The target was tRNA (pseudouridine(54)-N(1))-methyltransferase from Aeropyrum pernix.

Target sequence: MSLYVVISPTGRTDGNIPARGYAGPSGRLDVIARAYNAILEPNATLAALLMGGPLPPRLLIAPLSCKDIVRSERSFMIEASRALRGRRSCFTVNDEGVEALASLLRRFKPRILLAEKGGDISSHWGEMCSSSPTFIAGSHLDPPHGLIKHLERSLGGFLRVSVGPLSLHTDHVFLLVSALRLPMHATSIEHH

Starting minibinder sequence: MLPEDLKLEWRRDEDGNPVVRITNAEGRTLTIEFQEQGARYYLDDGRRFDVDFKNSERVKYRLL

Computed backbone of the complex, before any changes:
């Protein structure tokens, strides 16, 4: 099982999110929704660290196996709001925020920070295609450097990987990374 | 274990959109054309898929 992490410095923590026109009022949770929708691995999990207030940072955990929503931006926003407001949901929320993220990351190796200045992805295929990796990206803003340093002190250094020479948004990055892991492009699937 | 010999070749299409072709060791390819809020990807056997990250009513995999 793979873990996809979005760090959202502006993401609203209390679930007070309108059903329409939600991009600004949610602190750009729409970026997270599109990243969730872009992940092609059906058994992956997206974890979003929300740091935009008004509550202290919280970890939103969104399994791709969730059967309660369709893959739309609006459906994600409704389900995330339900979870953040403490209602029954296939998404879960952990109030320990950063420490919850650190605990989750201990179970997934290698830990890969997807960054434009990372090492070329062609040098890291083994790590990218491992059985239980973590992929970490920012939202519309880069992750705070102090946060990344804090996590690395706890967990060990992250592997920085660039997916290519072109700048891609987080949803495109997660599509590409998940596509590389799917059997449909692997030789074993194509041989059947 | 997944293959470690995948080759990625990047270009821009005529509209400036990023395109990547991914080739495995046996020469099989997957191509991804990135769009503002989605992607098209297709296999070397002619099958094509459209993904819309925003609206599920528009996100239909068109398997030919």
């Amino acid at each position: 099982m793979s873990l996809y992490v979005v760090i959202s410095p502006t993401g609203r923590t209390d679930g007070n999110i309108p059903a329409r026109g939600y991009a600004g009022p949610s602190g750009r949770l729409d970026v997270i929704a599109r990243a969730y929708n872009a992940i092609l691995e059906p058994n992956a999990t997206l974890a979003a660290l929300l740091m935009g207030g008004p509550l202290p940072p919280r970890l939103l955990i969104a399994p791709l196996s969730c059967k309660d929503i369709v893959r739309s931006e609006r459906s994600f926003m409704i389900e995330a709001s339900r979870a953040l407001r403490g209602r029954r949901s296939c998404f879960t929320v952990n109030d320990e925020g950063v420490e919850a993220l650190a605990s989750l990351l201990r179970r997934f190796k290698p830990r890969i920070l997807l960054a434009e200045k990372g090492g070329d992805i062609s040098s890291h295929w083994g790590e990218m295609c491992s059985s239980s990796p973590t992929f970490i990206a920012g939202s519309h803003l880069d992750p705070p450097h102090g946060l990344i340093k804090h996590l690395e002190r706890s967990l060990g250094g992250f592997l920085r990987v660039s997916v290519g020479p072109l700048s891609l948004h987080t949803d495109h990055v997660f599509l590409l990374v998940s596509a590389l892991r799917l059997p449909m492009h692997a030789t074993s699937i194509e041989h059947h | 274990m997944l293959p470690e010999d995948l080759k990625l070749e990047w270009r821009r299409d005529e509209d400036g959109n990023p395109v990547v072709r991914i080739t495995n060791a046996e020469g099989r390819t997957l191509t991804i054309e990135f769009q503002e809020q989605g992607a098209r990807y297709y296999l070397d056997d002619g099958r094509r898929f459209d993904v819309d990250f925003k609206n599920s009513e528009r996100v239909k995999y068109r398997l030919l």

All structures and changes in binding were computational predictions, and none was checked by experiment.

The first mutant combined P18->M in strand 2 of the binder with L43->N in strand 4, and ranked about level with the starting design. The proline had rested against target L166 and L168, whereas methionine met target P165 instead. Position 43 stayed peripheral, grazing target M184 before and A186 and T187 afterwards. The starting design remained the current lead.

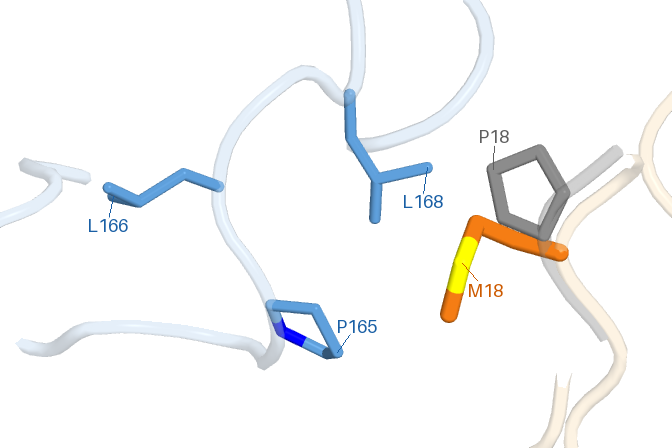
Binder P18->M beside target P165, L166 and L168, with the old side chain in gray, the new one in orange and target residues in blue. Each close-up shows one of several predicted models, with close polar atoms joined by dashes; the description keeps to bonds found in a majority of the models.

The binder loop substitution E4->F left the modelled interaction essentially unchanged and was not kept. Glutamate had only brushed target W125, while phenylalanine lay against W125, G126 and C129. Binder W10 meanwhile lost contact with target L168, which may have offset the added nonpolar packing.

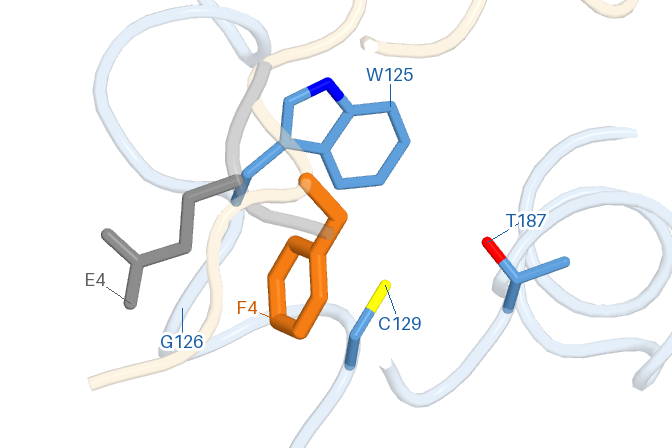
Binder E4->F with target W125, G126, C129 and T187.

With L8->V in strand 1, the binder again ranked about the same. The shorter side chain exchanged target W125 for S122, and the pose moved, with the backbone of binder E4 gaining a hydrogen bond to target W125. The interface seemed to rearrange without net benefit, and leucine was retained.

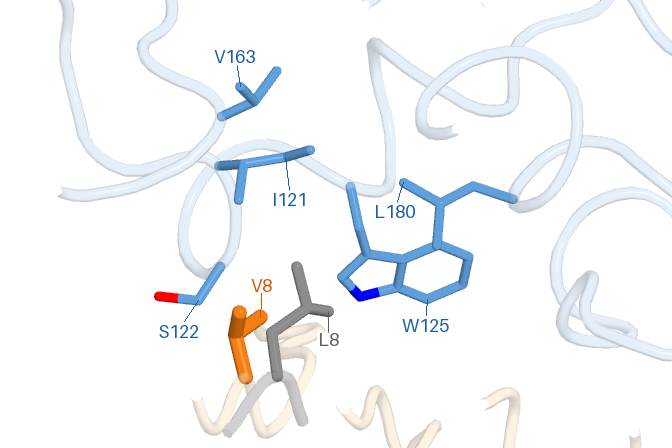
Binder L8->V among target I121, S122, W125, V163 and L180.

The mutant carrying P18->I and the loop substitution E36->Y came out ahead in the prediction and became the current lead. Isoleucine covered the same target residues as proline, L166 and L168, while tyrosine found no stable partner where glutamate had skimmed target H172. These contacts did not explain the gain, and neither substitution could be credited alone.

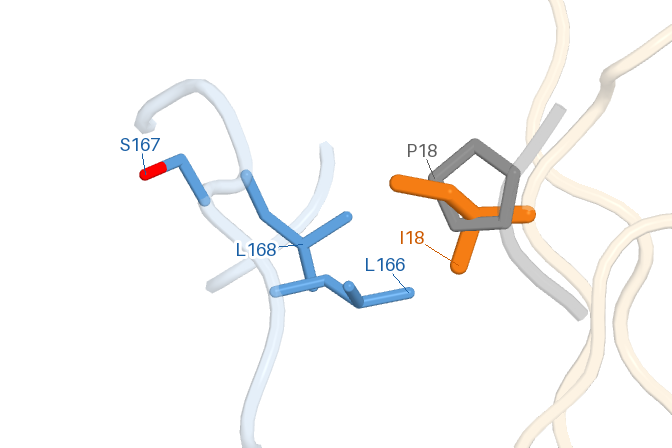
Binder P18->I beside target L166, S167 and L168.

Pairing F34->L in strand 3 with Y61->R in strand 6 made little difference to the ranking, and neither was carried forward. In a shifted pose, leucine preserved the phenylalanine's contacts with target L168 and H172 and traded L175 for L176, suggesting that another hydrophobic residue could serve here. Binder position 61 passed from a faint contact with target I189 to one with H191.

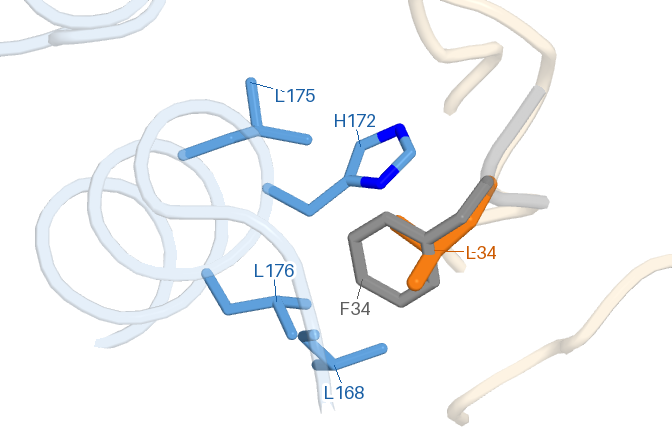
Binder F34->L with target L168, H172, L175 and L176.

A mutant with P3->D, W10->L and Q37->N ranked far worse than the current lead. In the binder's loops, P3 had contacted target W125 and C129, and Q37 had met target R34. Binder W10, in strand 1, had spanned target G164, P165, L168 and L176. The mutant could not be placed reliably on the target, and any of the three substitutions might have been responsible.

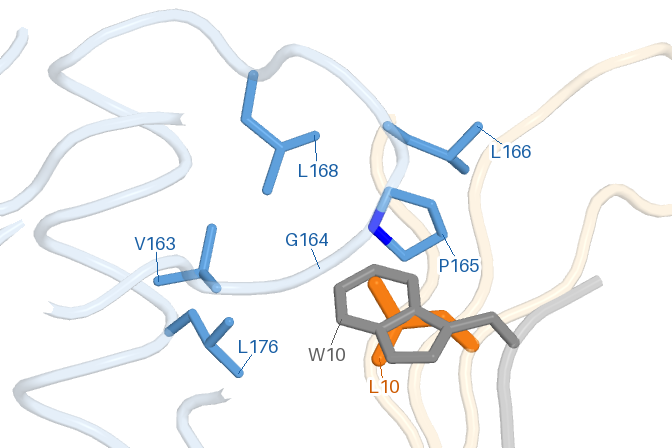
Binder W10->L with target G164, P165, L168 and L176.

Under F34->Q and Y61->M, the modelled interaction became much weaker, and no dependable pose emerged. Binder F34 had sat against target L168, H172 and L175, whereas binder Y61 had hardly reached target I189. A polar amide in the largely nonpolar site of position 34 was the likelier cause, consistent with the earlier tolerance of leucine, although the two substitutions were not separated.

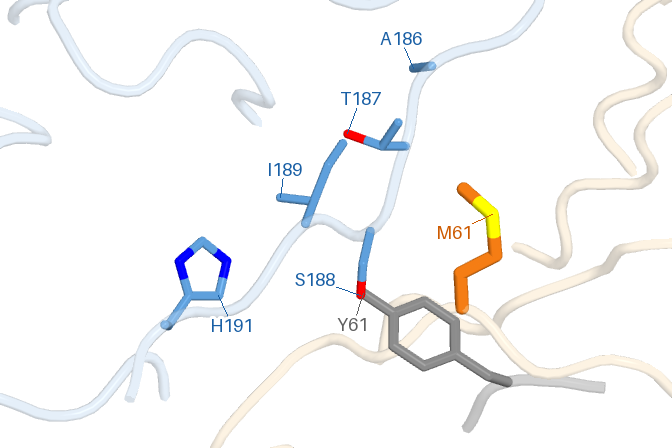
Binder Y61->M near target A186, T187, S188, I189 and H191.

The loop substitutions M1->V and D44->T together fell far behind in the prediction. Binder M1 had made only a glancing contact with target C129, but binder D44 had formed a hydrogen bond to target H185. Losing the carboxylate may have mattered, but the mutant's placement was too uncertain to show this.

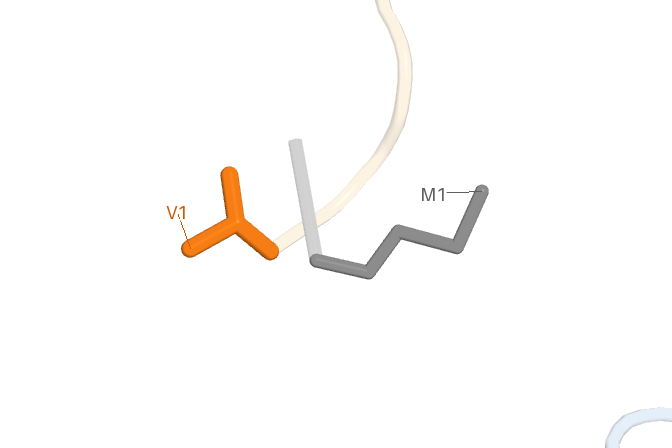
Binder M1->V, with the old binder laid onto the new pose and no target residue near enough to draw.

On its own, the loop substitution K54->V strengthened the modelled interaction, and this mutant became the current lead. Valine kept both the packing and the backbone-to-backbone hydrogen bond with target E73, and added a contact with target R34. Binder F53 also gained packing against target N37, as did binder F34 against target L176. A compact, uncharged side chain plausibly sat more comfortably than lysine beside the target's positively charged R34.

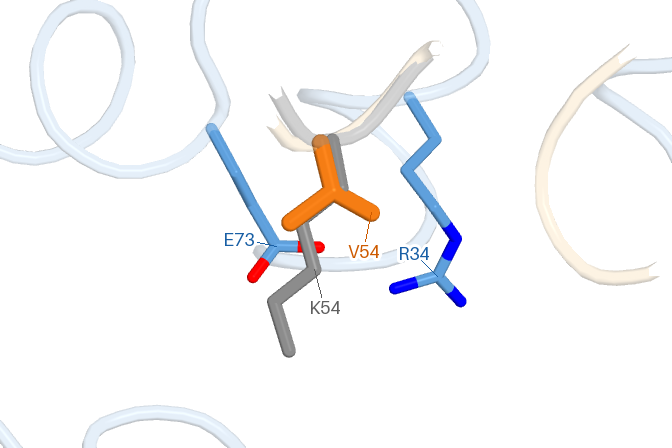
Binder K54->V with target R34 and E73.

When W10->L was made alone, the binder ranked far worse and had no trustworthy pose. This substitution was therefore sufficient for a large predicted loss, and could account for the earlier triple mutant that contained it. Leucine, though hydrophobic, was probably too small to reach from target G164 and P165 across to L168 and L176 as the indole ring had done.

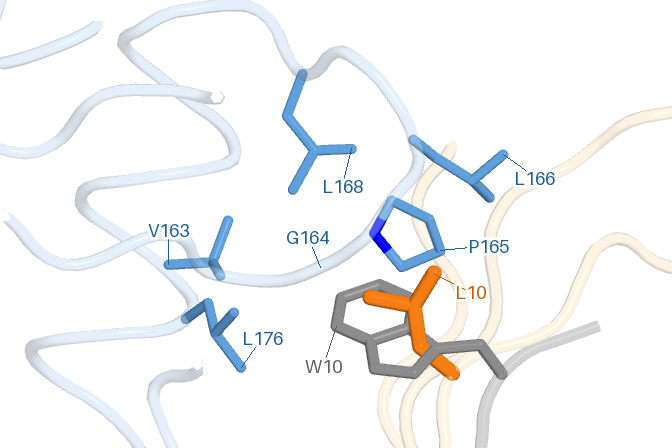
Binder W10->L amid target V163, G164, P165, L166, L168 and L176.

The strand 2 substitution V20->M came out behind in the prediction and was discarded. Valine had scarcely touched target L176, while methionine pressed against both L166 and L176. However, the pose shifted, and binder W10 lost target G164, L168 and L176 while gaining L166. The longer side chain appeared to make its contacts at the tryptophan's expense.

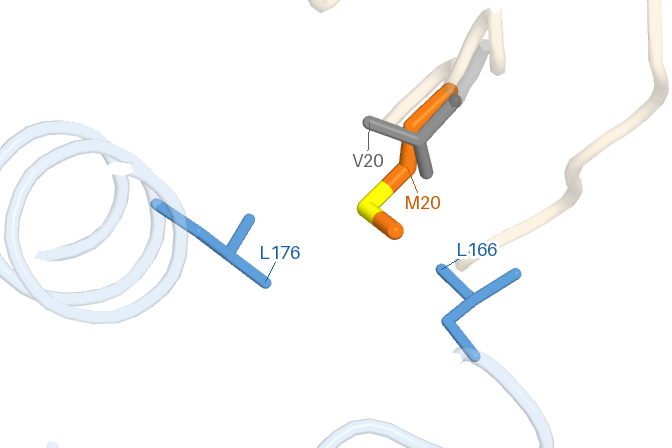
Binder V20->M beside target L166 and L176.

Combining the reversion I18->P with E57->K and Y61->F produced no clear change in rank, so the current lead stood. Proline met target L166 and L168 as isoleucine had, and binder loop position 57 lost its marginal contact with target H191. Phenylalanine left the tyrosine's partners, target I189 and H191, for L40 and T187, with backbone hydrogen bonds to A186 and T187. Losses elsewhere, including that of binder F34 against target L176, may have balanced these additions.

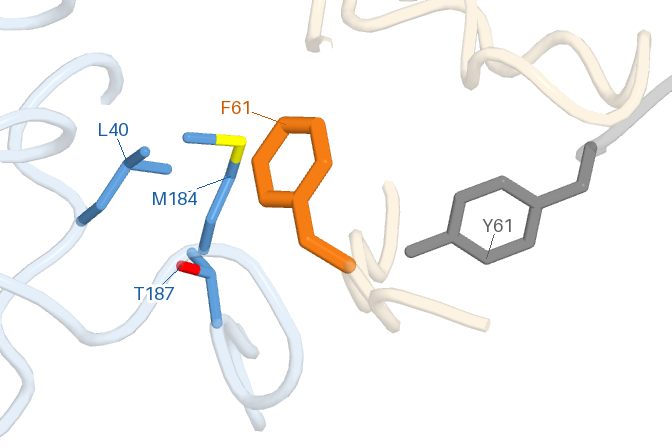
Binder Y61->F with target L40, M184 and T187, the old binder laid onto the new pose.

The mutant bearing I22->V, S56->E and E57->Q ranked slightly better and was adopted as the current lead. In strand 2, valine retained target L180 but gave up M184. In the binder loop, position 56 stayed against target V70, and position 57 moved its light contact from target H191 to R71. Binder L8 gained target I121, and binder I32 and A39 both gained target L175. Closer seating on that helix might explain the small gain, which could not be assigned to one substitution.

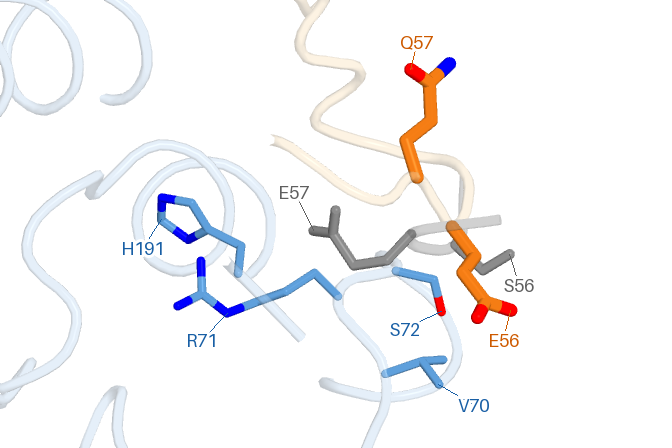
Binder S56->E and E57->Q near target V70, R71, S72 and H191.

The modelled interaction held roughly steady with V22->I and E56->G, and neither was kept. Isoleucine recovered target M184 alongside L180, and glycine replaced packing against target V70 with a backbone hydrogen bond to R71. Binder W10 lost target G164 and P165, possibly cancelling any benefit.

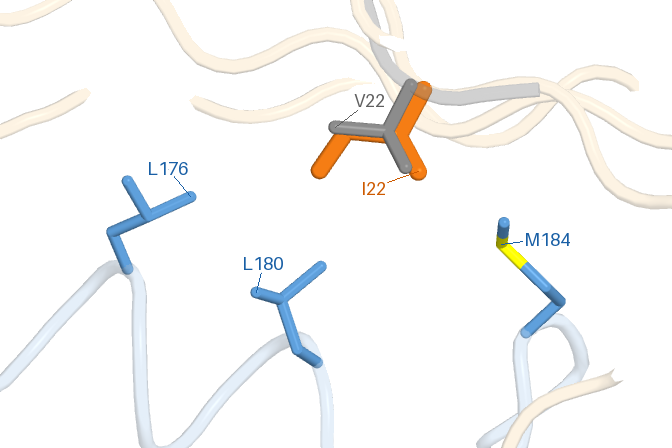
Binder V22->I with target L176, L180 and M184.

The loop substitution D5->N ranked on a par with the current lead and was not adopted. Neither aspartate nor asparagine held a lasting contact with the target, so the charge at this position probably mattered little.

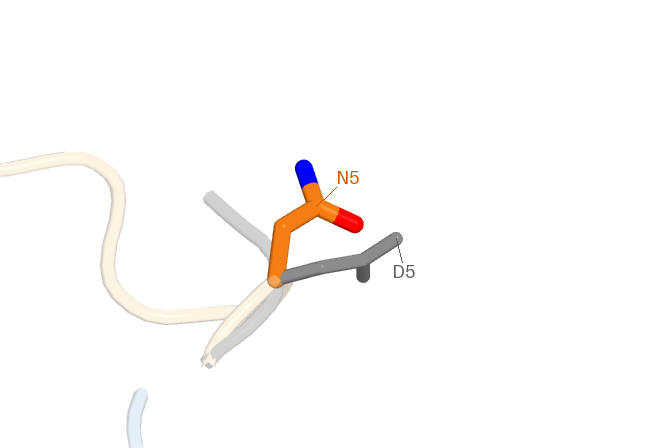
Binder D5->N, with no target residue close enough to be shown.

A mutant with E4->K, I18->P and R47->Y came out neither ahead nor behind in the prediction and was set aside. Lysine lost the glutamate's slight contact with target W125, and binder position 47, in strand 5, remained at the fringe of target T187. Proline again contacted target L166 and L168, suggesting that this surface accepted either proline or isoleucine.

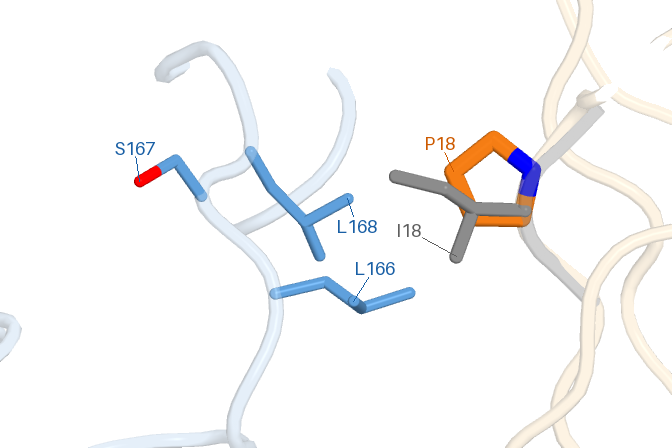
Binder I18->P beside target L166, S167 and L168.

Together, L8->F, A39->F and K60->E made the modelled interaction much weaker, leaving no credible pose. Binder L8 had contacted target I121, binder A39 in strand 4 had lain against target L175, and binder K60 in strand 6 had formed a salt bridge with target E190. The two rings may have crowded the interface, and glutamate may have repelled target E190, but these effects could not be distinguished.

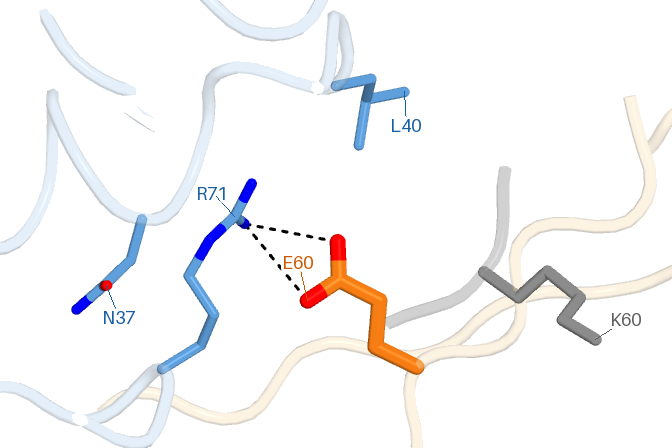
Binder K60->E with target N37, L40 and R71, the old binder laid onto the new pose.

The best design overall carried P18->I, I22->V, E36->Y, K54->V, S56->E and E57->Q. It ranked far better than the starting design, and its interface was predicted with moderate confidence.

Final sequence: MLPEDLKLEWRRDEDGNIVVRVTNAEGRTLTIEFQYQGARYYLDDGRRFDVDFVNEQRVKYRLL

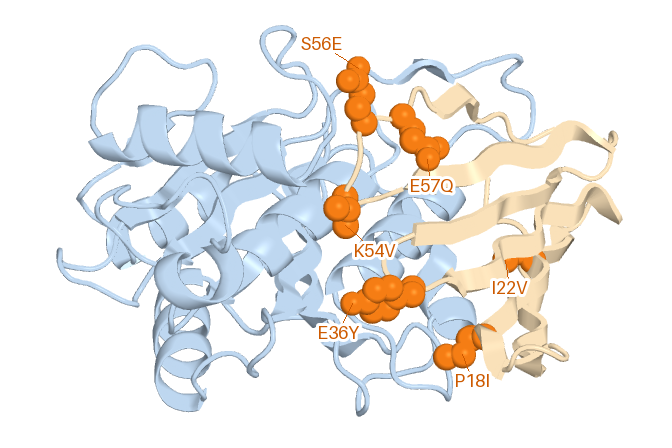
The whole final complex, with the target in pale blue, the binder in pale orange and side chains that differ from the start as orange spheres.

Taken together, the predictions favored a binder whose strands laid hydrophobic side chains over the target's G164 to L168 loop and the helix bearing H172, L175, L176 and L180. The clearest preference was for the large aromatic ring of binder W10. Around it, the binder accepted phenylalanine or leucine at position 34, proline or isoleucine at 18, and valine or isoleucine at 22, and did better with a compact valine at 20. Valine was also preferred to lysine at binder position 54, beside target R34 and E73. Binder F53 packed against target R34, N37, A38, D171, H172 and L175, and the backbones of binder Q35 and G38 hydrogen-bonded to target H172, although none of these positions was varied.

The predictions disfavored shrinking binder W10 to leucine or lengthening V20 to methionine. With less certainty, because the substitutions came in groups, they also argued against a polar residue at binder position 34, bulky rings at 8 and 39, and breaking the polar pairings of binder D44 with target H185 and binder K60 with target E190. Extra contacts near the binder's N-terminus brought no evident predicted advantage.